Designing a minibinder for a DinB-like protein

A tyrosine stands out from one helix of our target, a DinB-like domain-containing protein from Chloroflexota, about a turn beyond a pair of glycines. Its ring offers a broad surface beside a stretch with no side chains at all. We start with a 94-residue helical minibinder and mutate it in steps, comparing each variant with the working design, the best so far. Every structure and binding effect here is computed, not observed.

Target: MSRQEIVDTLRALPGEIEALVRDLDEEALRRRPAPDQWSIKEVCAHLRDSLEIDGERIRRMLEEDEPSISSYDQEALAREGNYQSVSMPLVLTALRAFSGGNAYVLEGLSEEQWQRGGRHEERGPISVGGYAEQQAEHVRAHLEQIRGLRPAPGR

Starting binder: MKEIKLNPEKMEKKVDKILEFIKKKRKNGKKIKLKKLKKRIEEALDKVKEAEAKKEENVEDAVLELYMEIFQGMSYLNKKDRDKDLKKIAEILN

In silico complex, binder last:
Amino acid sequence: MSRQEIVDTLRALPGEIEALVRDLDEEALRRRPAPDQWSIKEVCAHLRDSLEIDGERIRRMLEEDEPSISSYDQEALAREGNYQSVSMPLVLTALRAFSGGNAYVLEGLSEEQWQRGGRHEERGPISVGGYAEQQAEHVRAHLEQIRGLRPAPGR
Amino acid sequence: MKEIKLNPEKMEKKVDKILEFIKKKRKNGKKIKLKKLKKRIEEALDKVKEAEAKKEENVEDAVLELYMEIFQGMSYLNKKDRDKDLKKIAEILN
Repeated sequence: MSRQEIVDTLRALPGEIEALVRDLDEEALRRRPAPDQWSIKEVCAHLRDSLEIDGERIRRMLEEDEPSISSYDQEALAREGNYQSVSMPLVLTALRAFSGGNAYVLEGLSEEQWQRGGRHEERGPISVGGYAEQQAEHVRAHLEQIRGLRPAPGR
Repeated sequence: MKEIKLNPEKMEKKVDKILEFIKKKRKNGKKIKLKKLKKRIEEALDKVKEAEAKKEENVEDAVLELYMEIFQGMSYLNKKDRDKDLKKIAEILN
């Protein structure tokens, strides 16, 4: 994935989420397809928190020499964050700030900055560019997940 | 639906209010990181001011960076209060 494709993906995310949820009521937003599967609201809150973490990790790779990047527990964050109770307008506001801001930072990086490295606890060596690509892939995967969770009144 | 509007005017006062809010609610032992956060927010604010003064086309992007730095200040706060804290920060920014 090119840098511009990554930036475009992150820039588009808040608008794509808004379009997917604007016609949904609380019941549709909170509906879990199975007890162990997230609702649309939970996926959106997860994206908010993951994009915040992504921005911090990229900043560390730009500011520190080969920082150690720890794994985090998505299920613990969801329980602690009460994802089924979040305000969707506030989640969208946070997504705009985090995803838009991450895109802005990435677009402005020099090639040297793009190649700066870190060490992920589970995945080993990673560059800013490699991390940014994983961020965009993660966003695209969750967008598809949300599309699949929408009520299907004719589709 | 209440989205945060990008409003570069009066941002310095809004930033001060947000930093004070974070200072009051932060977990114990976070003072050193809060100073570093304040510096990053002030640097981002300076970029917004410079872009506005020069009438640069990228001022909206600079404001997004500023909002990203502000919202990342929530890492000093308890995640169980995330939605309430977002509401408060959004109120200050609007």

1. Problem: Binder E69 forms a salt bridge with target R59, while binder Q72 hydrogen-bonds to R59 and the backbone of target E52. Does E69A+Q72N weaken predicted binding? Solution: No, it is about the same, and we keep the starting design. Neither shorter side chain holds a steady contact. New packing elsewhere, against target P89, L90 and T93, may compensate.

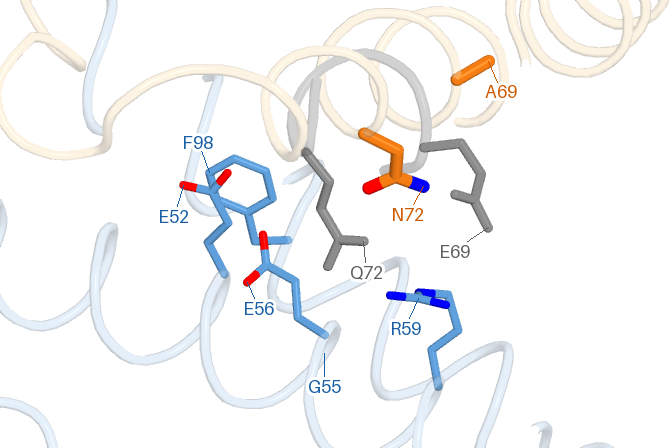
E69A+Q72N near target E52, E56 and R59, with old side chains in gray, new ones in orange and target residues in blue. Each close-up shows one of several predicted models, with close polar atoms joined by dashes; the text goes by what most predictions agree on, which may be fewer bonds.

2. Problem: Binder A90, in helix 4, only grazes target L90. Does A90P improve predicted binding over the working design? Solution: No, it declines sharply, and we drop the mutation. The model finds no convincing way to seat this variant. Proline cannot donate a backbone hydrogen bond, so it probably disrupts the helix.

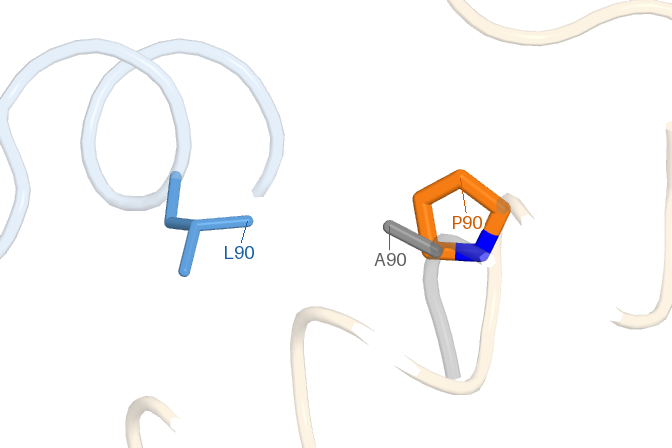
A90P beside target L90.

3. Problem: Binder L19, in helix 1, has no lasting contact with the target. Would L19I make the binder better? Solution: Probably, yes, and it joins the working design. Isoleucine makes no steady contact either, so the interface does not explain the predicted gain.

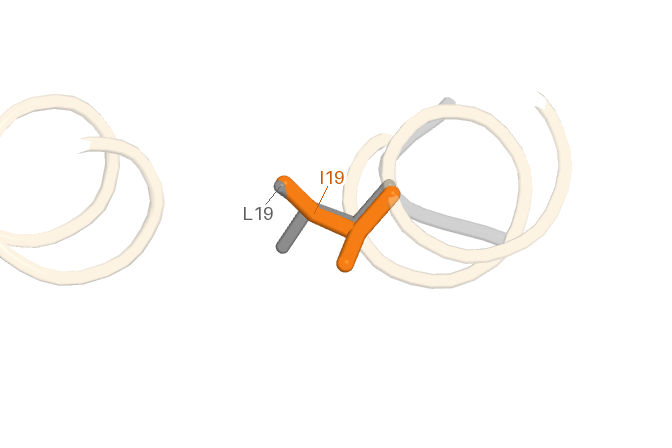
L19I, with no target residue near enough to draw.

4. Problem: Binder E65, in helix 3, rests against the target's tyrosine, Y104. Does E65N make the modelled binder less effective? Solution: No, far more effective, so we carry it forward. Asparagine still rests on Y104. The likely benefit is losing a negative charge beside a largely nonpolar patch, with target E107 a turn further on.

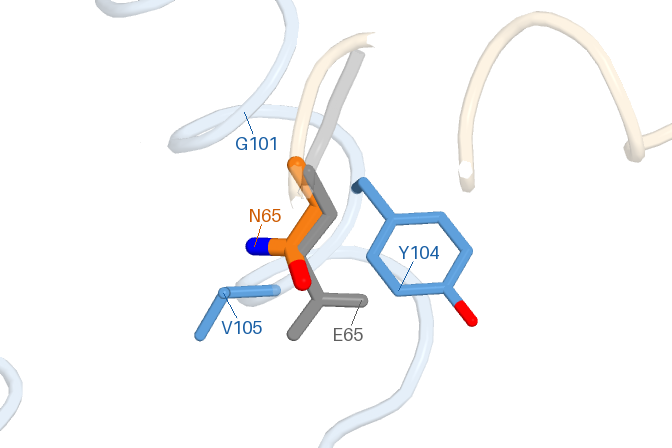
E65N beside target G101, Y104 and V105.

5. Problem: Binder D61, in helix 3, forms a salt bridge with target R11 and touches Y104, but lies near the like-charged E107. Is predicted binding improved by D61L? Solution: No, it is on a par, so D61 stays. Leucine packs against target R11, G100, A103 and Y104. Added packing and relief from repulsion may just offset the lost salt bridge.

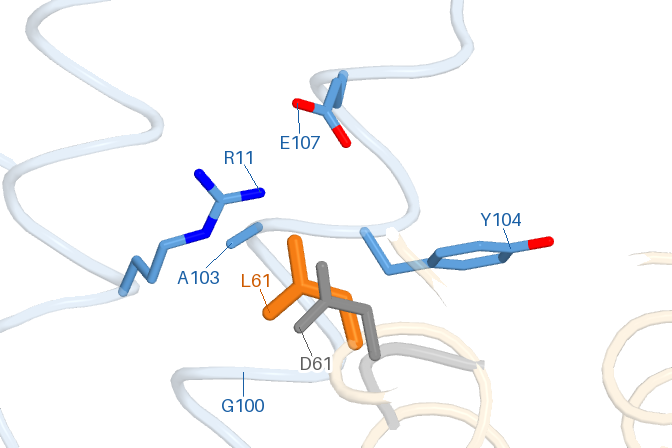
D61L among target R11, G100, A103, Y104 and E107.

6. Problem: Binder M68, in helix 3, lies across target F98, G101 and N102. Would M68T help? Solution: Probably not; it looks far worse, and we keep methionine. Threonine touches target A97 and G101 and hydrogen-bonds to the A97 backbone, but no longer reaches F98 or N102. Contacts shift elsewhere too, and binder D61 loses its salt bridge. A short, branched side chain seems unable to fill the space over the glycine.

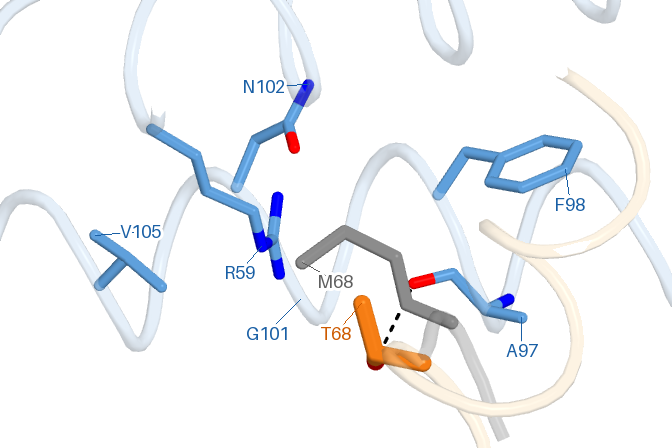
M68T near target A97, F98, G101 and N102.

7. Problem: Binder N65 touches target Y104, and binder A90 now has no steady partner. Does N65F+A90L reduce predicted binding? Solution: No, it improves, and both mutations enter the working design. F65 covers target G101, Y104 and V105, while the binder's new L90 meets target T93. Both plausibly bury more nonpolar surface, though we cannot divide the credit.

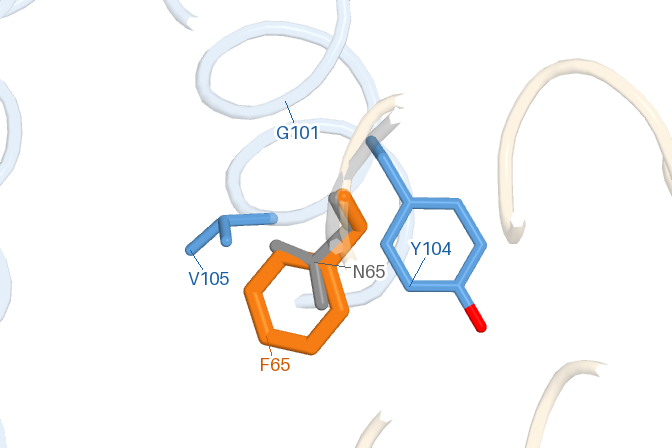
N65F with target G101, Y104 and V105.

8. Problem: Binder M1, in the opening loop, touches target L92 and R96, and binder D61 still pairs with target R11. Compared with the working design, is M1Y+D61L predicted to bind better? Solution: No, the two are level, and we take neither mutation. Y1 sits against target P89 instead, and L61 packs as in step 5. Both look like even trades.

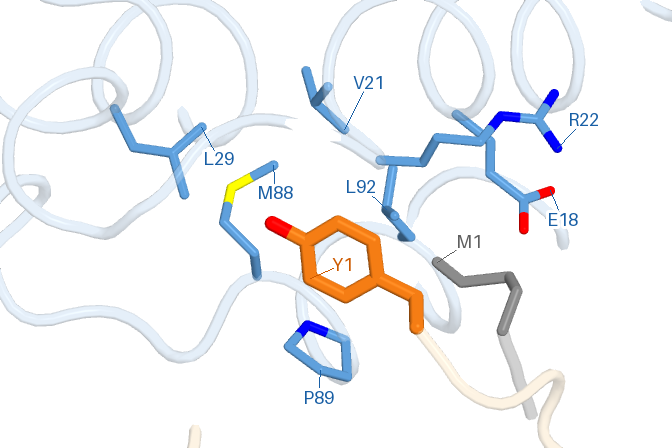
M1Y near target M88, P89 and L92.

9. Problem: In helix 3, binder F65 spans target G101, Y104 and V105, while binder Y67 brushes target A97. Would F65L+Y67V be an improvement? Solution: Probably not; it looks worse, so both rings stay. V67 packs against A97, but L65 keeps only Y104. Reduced coverage is a plausible cause, although the mutation at 67 could also be responsible.

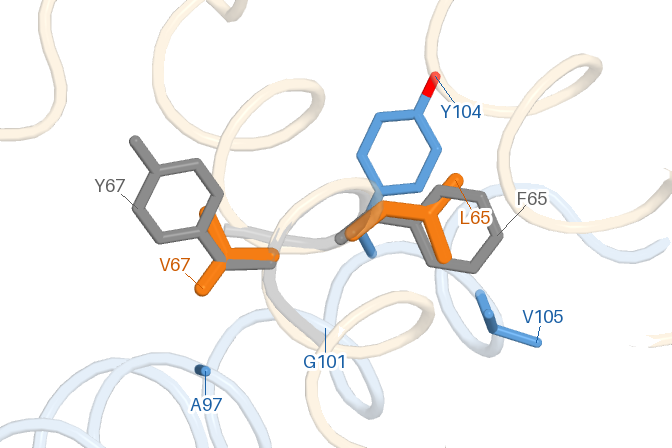
F65L+Y67V near target A97, G101, Y104 and V105.

10. Problem: Binder K47, in helix 2, leans on target Y104, and binder Q72 now sits against target F98. Does K47W+Q72H weaken the modelled interaction? Solution: No, it is about equally effective, and the working design stands. W47 also leans on Y104, while H72 hydrogen-bonds to target E52 and touches E56. Binder R40 gains a salt bridge with E56, but binder E69 comes close to that same acid, perhaps cancelling the benefit.

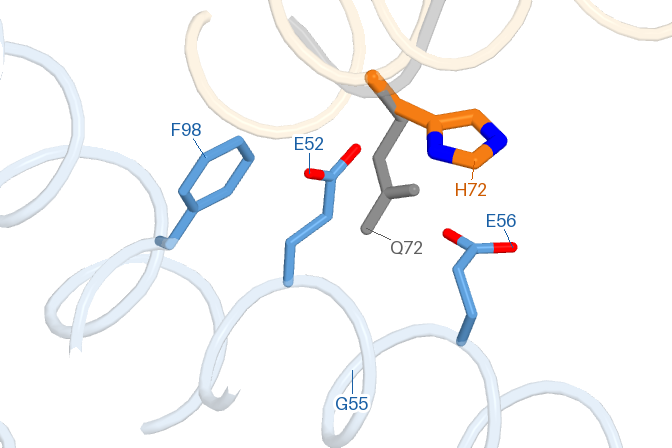
Q72H near target E52, G55, E56 and F98.

11. Problem: Binder K47 and D61 both touch target Y104, and D61 also bridges to target R11. Does K47M+D61L improve predicted binding? Solution: No, it is comparable, so we leave both out. M47 scarcely reaches Y104, and L61 packs against target R11, G100 and Y104. Neither charge appears essential, and removing both brings no evident reward.

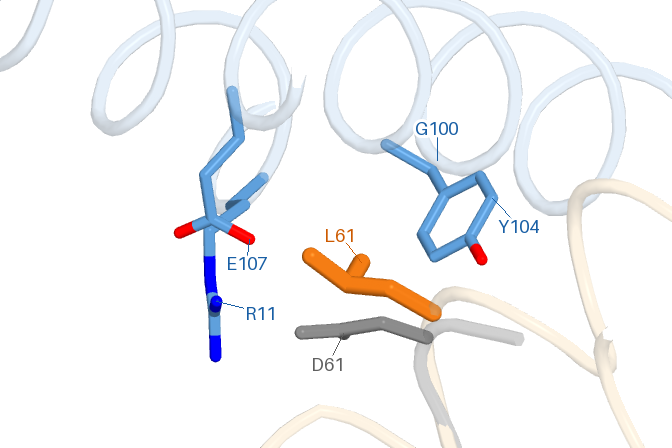
D61L with target R11, G100, Y104 and E107.

12. Problem: In helix 3, binder V59 has no steady target contact, and binder L64 lies against target R96 and G100. Would V59L+L64N give a better binder? Solution: Probably not; it looks unchanged, and we move on without it. L59 finds no partner, and N64 keeps the leucine's neighbours, suggesting that this spot tolerates a polar side chain of similar size.

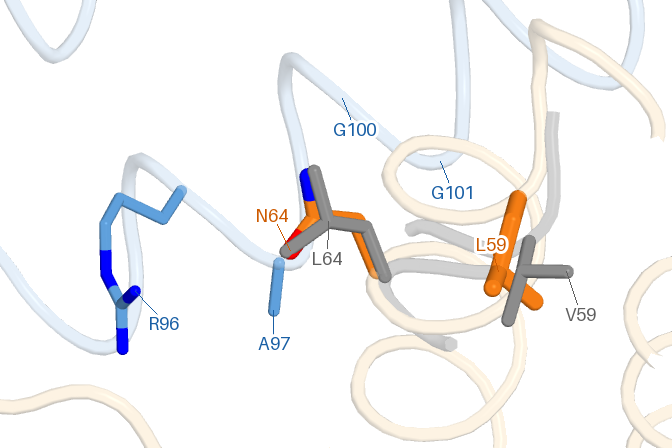
V59L+L64N, with target R96, A97, G100 and G101.

13. Problem: Binder L86, in helix 4, packs against target L90. Is L86Q expected to make the binder less effective? Solution: No, about equally effective, and leucine stays. Glutamine keeps the contact and adds a hydrogen bond to the backbone of target L90. That bond may only repay the cost of taking an amide out of water.

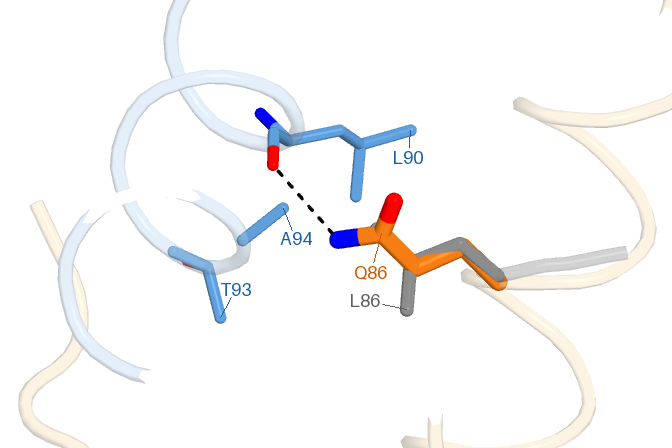
L86Q near target L90, T93 and A94.

14. Problem: Binder D61 sits among target R11, Y104 and E107, while binder K80, in a loop, skims target E80 and N82. Does D61F+K80Q raise predicted binding? Solution: No, it is on a par, and neither is kept. F61 packs only against R11, and Q80 remains as peripheral as the lysine. A ring at 61 seems to find no broad surface to cover.

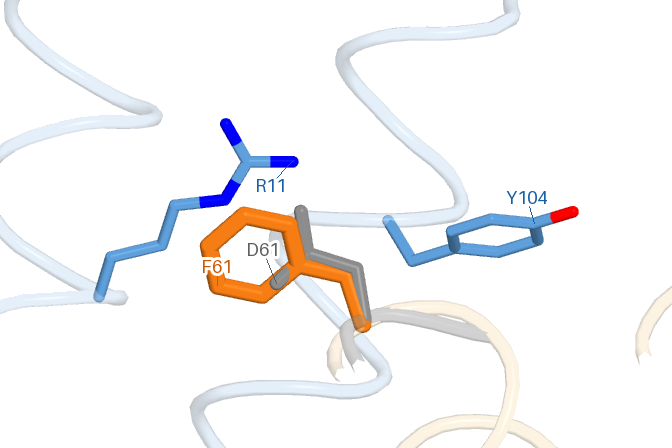
D61F beside target R11 and Y104.

15. Problem: Binder I4, in the opening loop, touched target T93 at the start but now has no steady contact. Would I4L make the binder better? Solution: Probably not; it looks unchanged, so I4 remains. Leucine finds no lasting partner either, which fits the lack of effect.

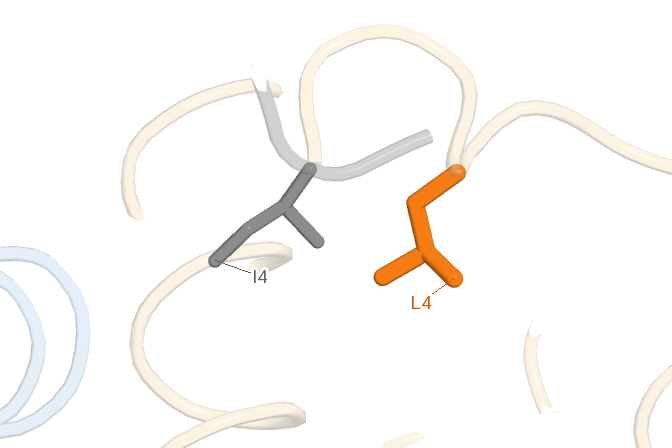
I4L, with the old binder overlaid on the new pose and no target residue near enough to draw.

The best design is the one from step 7, carrying L19I+E65F+A90L. It is predicted to bind far better than the starting binder, with a confidently modelled interface.

Final binder: MKEIKLNPEKMEKKVDKIIEFIKKKRKNGKKIKLKKLKKRIEEALDKVKEAEAKKEENVEDAVLFLYMEIFQGMSYLNKKDRDKDLKKILEILN

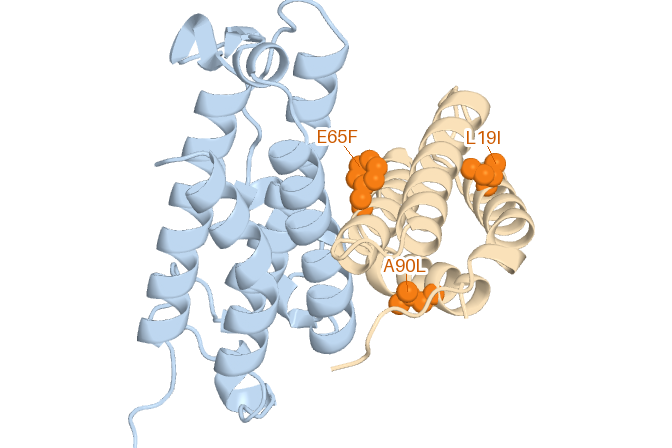
The final complex, with the target in pale blue, the binder in pale orange and the mutated side chains as orange spheres.

So what does this target want? The predictions favor an interface built on binder helix 3, laid along the target helix that runs from T93 to V105. At binder position 65 they favor an uncharged residue, with phenylalanine covering target G101, Y104 and V105 in the best design. At 68 they favor a long, nonpolar side chain such as methionine, reaching target F98 and N102. Binder F71, which is never varied, continues this surface over target T93, A94, A97 and F98, and a leucine at binder position 90 adds contact with T93. Isoleucine is preferred at binder position 19, for reasons the contacts do not reveal.

The surrounding positions look more forgiving. The salt bridges from binder D61 and E69 can be lost with little predicted change, and the new hydrogen bonds from binder positions 72 and 86 bring no clear gain. The models argue against glutamate at 65, threonine at 68, proline at 90 and shrinking the rings at 65 and 67 together.